Designing a small helical binder for a Gyd domain protein

An arginine on a target helix sat in the thick of this interface, with the starting binder hydrogen bonding to it, pairing a charge with it and packing against it. The target was a Gyd domain protein from Halobacteria, and the binder was a three-helix miniprotein of 65 residues.

Target sequence: MPSYTAFVDVADRDVQNVQELASIWGEIRGEFTEHEAELVDSYAMLGSHDFLVIFEAPDRESAFKSALTLRRHGLEAETMEIIDTDEFAQLVDEV

Starting binder: MDEREIKSIASEAQDFFESFKDDPEKLEEYEEEFERELEAAEAKGDEDLVAIYKEVIKAVKEVMS

Folding the sequences together gives this model.
């Protein structure tokens, strides 16, 4: 199943607290499965963005609908498909 | 929902629907789907979801035109 990364930012910082963040991520995980996606990993970032997520989705429609789910919770995301470097290396060797 | 968020939603939705630019039947299906989702969001009074789906529908219509 294709993998995606998203760089995530909180759109409205006034709604942030630890309990709300924990509850939001649990709800997001469930909503991803409704779109046939799987939230694989999530990380708080100490830099330019607030969170980094890794998720799997079967196609672009599922990934798009999952991104809309983030926006419903006041999270903005820049999403892109990823492949691991071993897979990328194998693709180049087959040329 | 502020203007920056709206622009961000519009950009993402346009990129998604542009990939179906040669499939007008699929674009029409998406438009109908998101119009139903908008009606459901309006019935619930979910203002954030209403704003999101309005931008998504606007984007699919722009790609179709």
């Amino acid at each position: 199943m294709p993998s995606y990364t998203a760089f995530v930012d909180v759109a409205d910082r006034d709604v942030q607290n630890v309990q709300e963040l924990a509850s939001i991520w649990g709800e997001i995980r469930g909503e991803f499965t409704e779109h046939e996606a799987e939230l694989v990993d999530s990380y708080a970032m100490l830099g330019s963005h607030d969170f980094l997520v890794i998720f799997e989705a079967p196609d672009r429609e599922s990934a798009f609908k999952s991104a809309l789910t983030l926006r419903r919770h006041g999270l903005e995301a820049e999403t892109m498909e990823i492949i691991d470097t071993d897979e990328f290396a194998q693709l180049v060797d087959e040329v | 929902m502020d203007e920056r968020e709206i622009k961000s939603i519009a950009s993402e939705a346009q990129d998604f629907f542009e990939s179906f630019k040669d499939d007008p039947e699929k674009l029409e299906e998406y438009e109908e789907e998101f119009e139903r989702e908008l009606e459901a969001a309006e019935a619930k009074g979910d203002e954030d979801l209403v704003a999101i789906y309005k931008e998504v529908i606007k984007a699919v219509k722009e790609v179709m035109s």

That arginine was Arg71. Its helix also presented the hydrophobic Phe64 and Leu68 and the charged Arg60, Glu61, Lys65 and Arg72, while Ala11 and Glu76 lay on a nearby loop and strand. Each candidate was made from the running best and compared with it. Every structure here, and every gain or loss, was calculated rather than measured.

1. With phenylalanine in place of Tyr30 and valine in place of Ile52, the first candidate underperformed in silico. Phe30, on the binder's second helix, still packed against the target's Glu61 but had no hydroxyl to hydrogen bond with it. On the third helix, the shorter Val52 touched Leu68 and Arg71 but no longer Arg72. Binder Lys26 gained a salt bridge to Glu61, while binder Arg4 lost its bridge to Glu76. The starting design stayed.

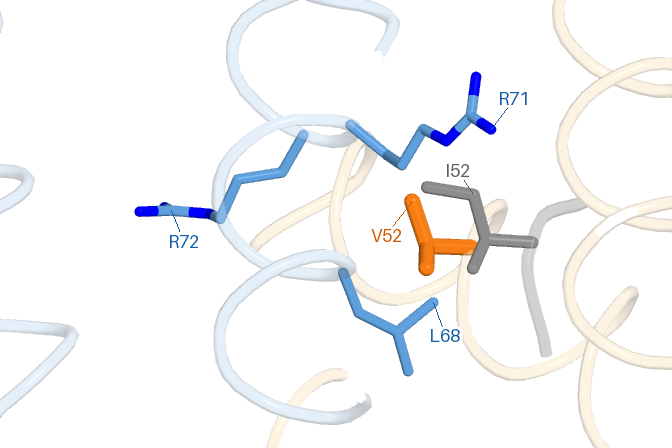
Valine in place of Ile52 near target Leu68, Arg71 and Arg72, with the old side chain gray, the new one orange and the target's residues blue. Dashes in these pictures mark polar contacts in a single prediction; the text follows the consensus of the predictions, so the two can differ.

2. Leucine in place of Phe16 and isoleucine in place of Phe17 had a strongly negative predicted effect. On the first helix, Phe16 had lain across the target's Arg60, Glu61 and Phe64, and Phe17 had grazed Phe64. Smaller aliphatic side chains may cover that surface poorly, but no reliable pose emerged to show it.

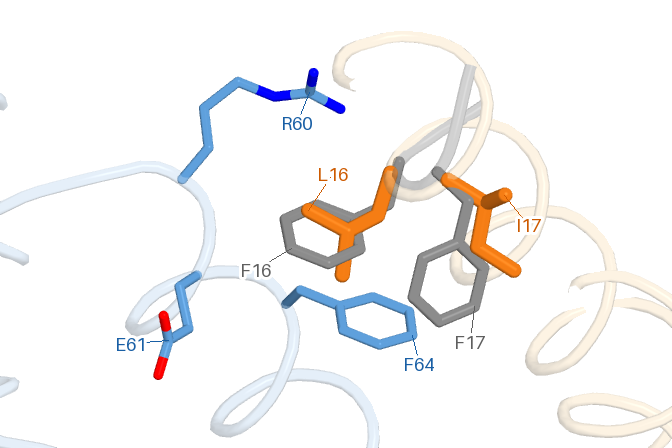
Leucine in place of Phe16 and isoleucine in place of Phe17, laid onto the earlier pose beside target Arg60, Glu61 and Phe64.

3. Next came lysine in place of Glu5, threonine in place of Asp15 and aspartate in place of Glu33. Predicted affinity decreased sharply. Lys5 bridged to the target's Asp9, giving up Glu5's packing on Ala11 and Glu76, and the Arg4 bridge disappeared. Asp33, perhaps too short, lost Glu33's salt bridge to target Lys65. Position 15 only brushed Arg60 either way.

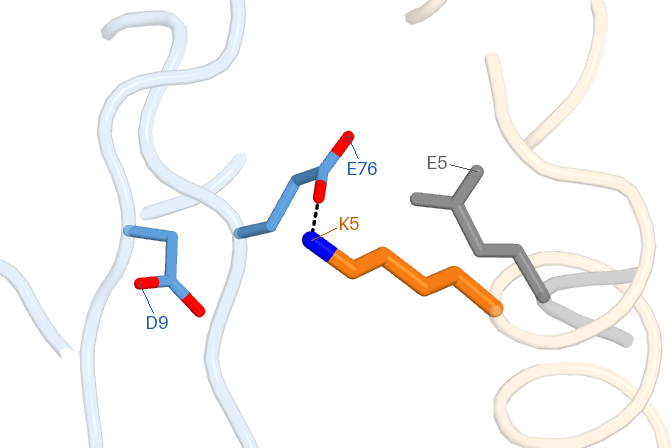
Lysine in place of Glu5 near target Asp9 and Glu76, with the old binder laid onto the new pose.

4. Phenylalanine in place of Glu12, isoleucine in place of Lys26 and arginine in place of Glu33 were expected to hurt badly. The binder docked differently, with Phe12 against the target's Lys65 and Leu68, Arg33 paired with Glu76 but close to Arg71, and Ile26 making no lasting contact. Glu12 had packed on Phe64 and paired with Arg71, so losing its charge along with Glu33's may have unmoored the original pose.

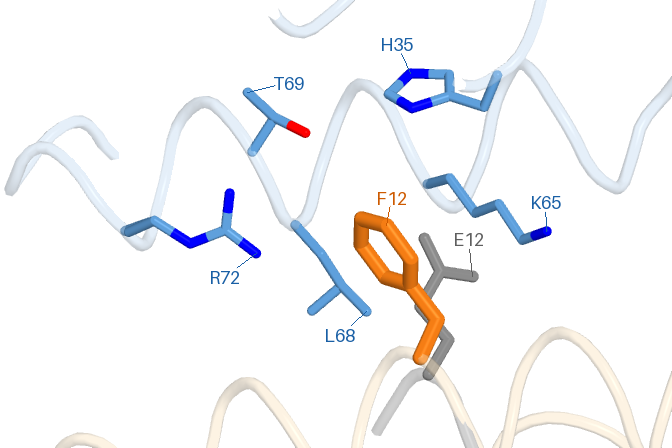
Phenylalanine in place of Glu12 near target Lys65, Leu68 and Arg72, with the old binder laid onto the new pose.

5. This candidate carried tryptophan in place of Ala13, glutamine in place of Lys26 and tryptophan in place of Asp46. It was predicted to be highly deleterious, and its placement was uncertain. Ala13 had sat against the target's Phe64, where an indole might not fit, and the loop residue Asp46 had supplied a salt bridge to Arg72 that tryptophan cannot make.

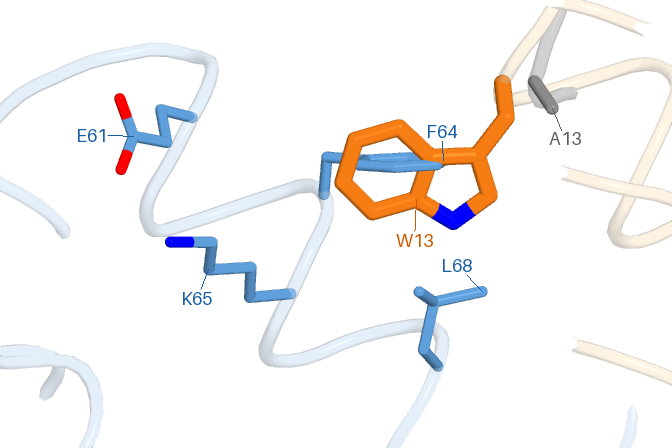
Tryptophan in place of Ala13, laid onto the earlier pose among target Glu61, Phe64, Lys65 and Leu68.

6. Phenylalanine in place of Glu5, glutamine in place of Ser8 and tyrosine in place of Lys26 sent predicted affinity far down. Ser8 had hydrogen bonded to the target's Arg71, with Glu5 packed a helical turn away. Without a credible pose, contacts could not explain the loss, and the starting design remained the running best.

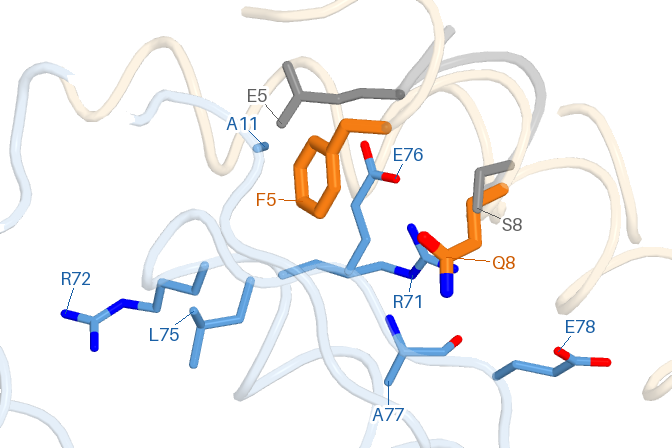
Phenylalanine in place of Glu5 and glutamine in place of Ser8, laid onto the earlier pose near target Ala11, Arg71 and Glu76.

7. Histidine in place of Ser19, tyrosine in place of Phe20 and phenylalanine in place of Tyr30 were predicted to be beneficial. His19 packed on the target's Arg60, where serine had offered a hydrogen bond, and Tyr20 came within light touch of Arg60 and Glu61. As in candidate 1, Phe30 rested on Glu61, binder Lys26 paired with that glutamate, and binder Phe34 gained packing on Lys65. The tyrosine hydroxyl at position 30 thus looked dispensable, which cast suspicion on Val52 for the earlier loss. All three edits entered the running best.

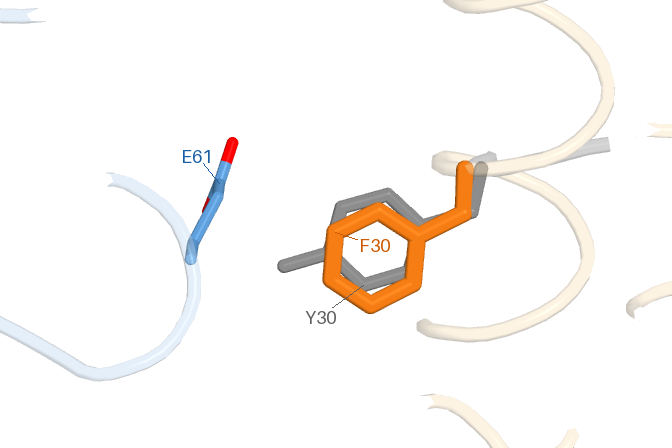
Phenylalanine in place of Tyr30 beside target Glu61.

8. The candidate with leucine in place of Glu12, methionine in place of Leu49 and leucine in place of Ile52 underperformed greatly in silico, with no dependable pose. Leu12 could not pair with the target's Arg71. The other edits reshaped third-helix side chains that had packed on Arg72 and, for Ile52, on Leu68 and Arg71 too. Either charge or shape could have been responsible.

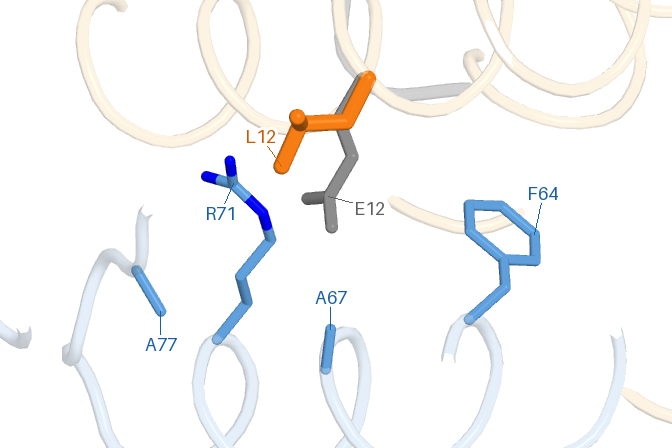
Leucine in place of Glu12, laid onto the earlier pose near target Phe64, Ala67 and Arg71.

9. For leucine in place of Glu33 and glutamine in place of Asp46, the predicted effect was strongly negative. These acids had formed salt bridges with the target's Lys65 and Arg72, respectively, and the neutral variant could not be placed with confidence. Those pairings may have mattered more than Glu33's unfavorable closeness to Glu61.

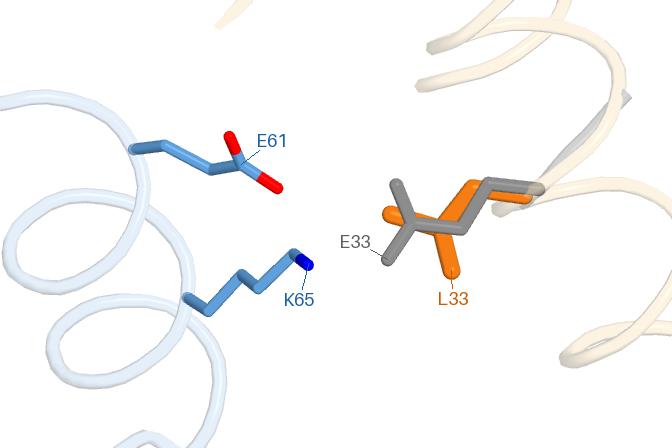
Leucine in place of Glu33, laid onto the earlier pose beside target Glu61 and Lys65.

10. Alanine in place of Ser8, phenylalanine in place of Ile9 and leucine in place of Tyr20 were expected to hurt considerably. No trustworthy complex resulted. The first two edits both fell against the target's Arg71, removing a hydrogen-bonding hydroxyl and adding a bulky ring, which plausibly spoiled a close fit.

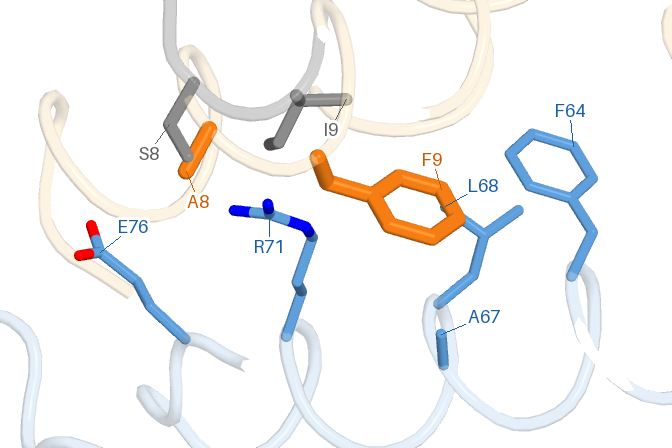
Alanine in place of Ser8 and phenylalanine in place of Ile9, laid onto the earlier pose near target Phe64, Leu68 and Arg71.

11. With arginine in place of Asp48 and leucine in place of Lys58, predicted affinity increased. Asp48, on the third helix, had scarcely reached the target's Arg72, whereas Arg48 hydrogen bonded to the backbone of Arg71 and Arg72. Carbonyls at the end of a helix are good partners for arginine, even among positive side chains. Binder Ser8 also gained a backbone hydrogen bond with Arg71. Position 58 had no lasting target contact, making Arg48 the likelier contributor, though it was not tested alone. Both edits were carried forward.

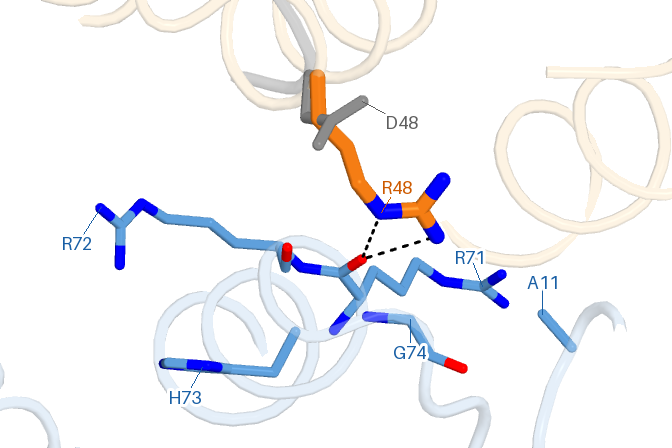
Arginine in place of Asp48 near target Arg71, Arg72, His73 and Gly74.

12. Leucine in place of Glu5, glutamine in place of Ser8 and aspartate in place of Arg48 proved highly deleterious in the predictions. Leu5 spread over the target's Ala11, Arg71 and Gly74 through Glu76, and Gln8 hydrogen bonded to Arg71 and the Ala77 backbone. However, Asp48 merely packed on Arg72, and binder Phe34 lost touch with Leu68. The broader contact apparently could not offset losses that included Arg48's backbone bonds.

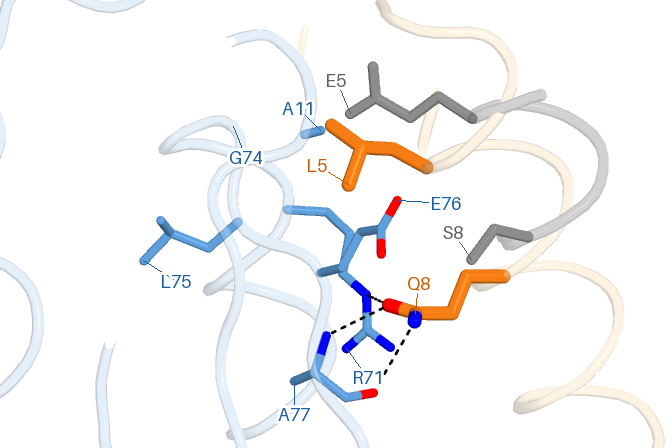
Leucine in place of Glu5 and glutamine in place of Ser8 near target Ala11, Arg71, Glu76 and Ala77.

13. Phenylalanine in place of Glu5, paired with alanine in place of Ser8, fell far short of the running best in silico. Phe5 packed on the target's Arg71 instead of Ala11, and Ala8 lost serine's hydrogen bonds. Although binder Arg48 found target Asp12, Arg4 let go of Ala11 and Glu76, and His19 lost a hydrogen bond to Arg60. The first helix seemed to have loosened at both ends.

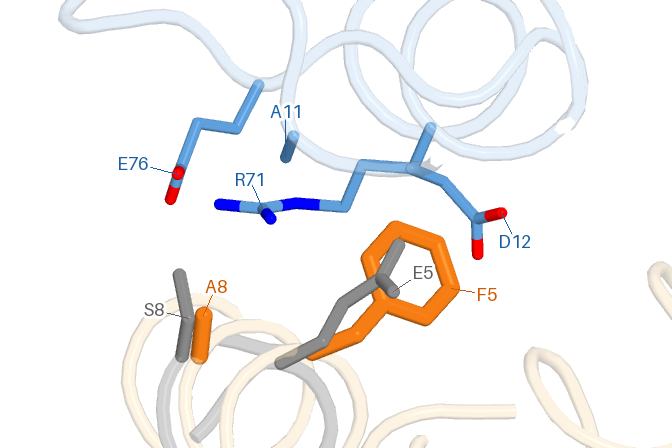
Phenylalanine in place of Glu5 and alanine in place of Ser8 near target Ala11, Asp12, Arg71 and Glu76.

14. Arginine in place of Ile9 and leucine in place of Glu33 lowered predicted affinity steeply. Arg9 bridged to the target's Glu76 but put a positive charge beside Arg71, while Leu33 hardly touched Lys65. New contacts, including binder Glu55 pairing with Arg71, came with the loss of Arg4's hold on Ala11 and Glu76. Arg9 may have competed for that glutamate.

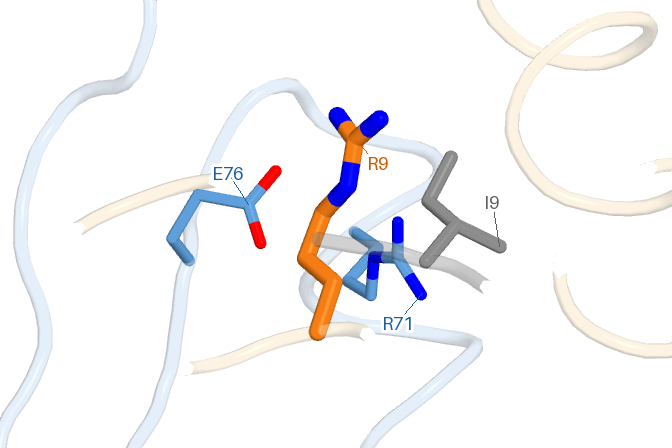
Arginine in place of Ile9 beside target Arg71 and Glu76.

15. The predicted effect of aspartate in place of Glu5, leucine in place of Phe34 and asparagine in place of Arg48 was severely negative, and the pose was unresolved. Each edit shortened a contacting side chain. Phe34 had spanned the target's Phe64, Lys65 and Leu68, and asparagine probably lacked the reach for Arg48's backbone bonds.

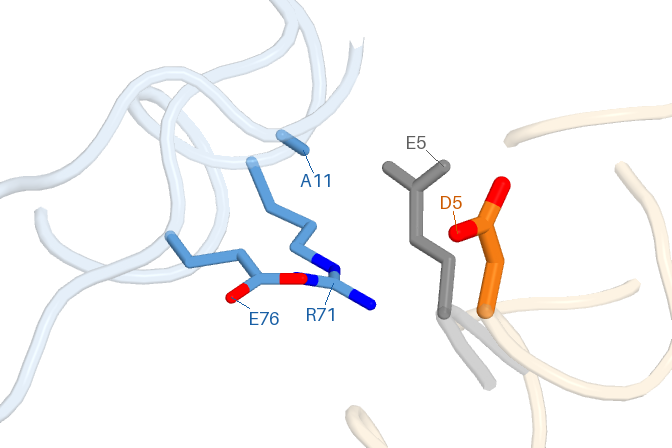
Aspartate in place of Glu5 near target Ala11, Arg71 and Glu76.

16. Serine in place of Asp2 and lysine in place of Ile9 were expected to hurt substantially. Position 2 made no stable target contact in either form. Lys9 packed on the target's Glu76 instead of Arg71, and the binder's Arg4 and Glu5 again came away from Ala11, with the Arg4 salt bridge broken. The echo of candidate 14 suggested that a long cation fitted poorly here.

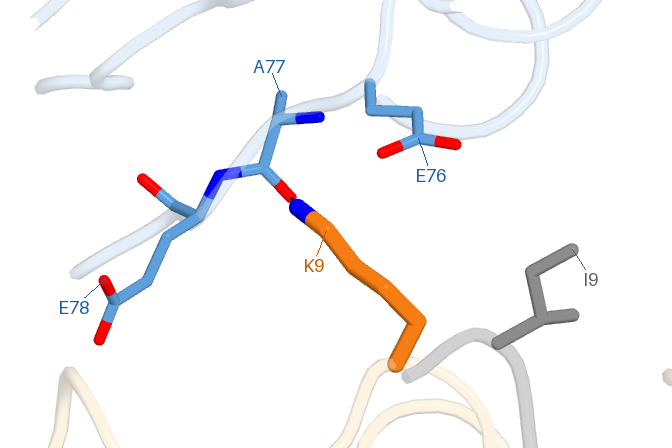
Lysine in place of Ile9 near target Glu76, Ala77 and Glu78, with the old binder laid onto the new pose.

The best design overall was candidate 11, which carried His19, Tyr20, Phe30, Arg48 and Leu58. It far outperformed the start in silico, with a confidently predicted interface.

Final binder: MDEREIKSIASEAQDFFEHYKDDPEKLEEFEEEFERELEAAEAKGDERLVAIYKEVILAVKEVMS

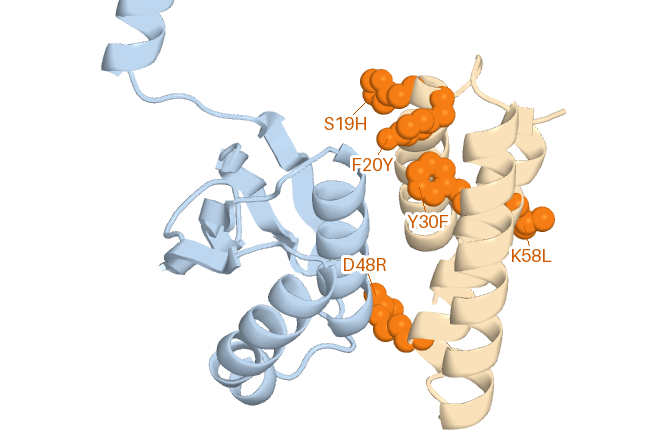
The final complex, with the target pale blue, the binder pale orange and side chains that differ from the start as orange spheres.

For this target, the predictions favored hydrophobic cover over Phe64 and Leu68, supplied by the binder's aromatic Phe16 and Phe34, small Ala13 and branched Ile52 and Val56. Around target Arg71, they favored a small hydroxyl at binder position 8, isoleucine at 9 and glutamate at 12. Binder acids at 33 and 46 answered Lys65 and Arg72, Leu49 packed on Arg72, and a long arginine at 48 reached the target's backbone. At the edges, binder Arg4 and Glu5 held the patch around Ala11 and Glu76, His19 met Arg60, and Lys26 and Phe30 met Glu61.

The predictions disfavored removing the salt-bridging acids, shrinking the central aromatics and putting a cation at position 9. Replacing Glu5 never paid off either, despite its closeness to Glu76. Because edits always came in groups, these preferences are inferences, but they point toward preserving the fit around Phe64 and Arg71 and adding contacts at its rim.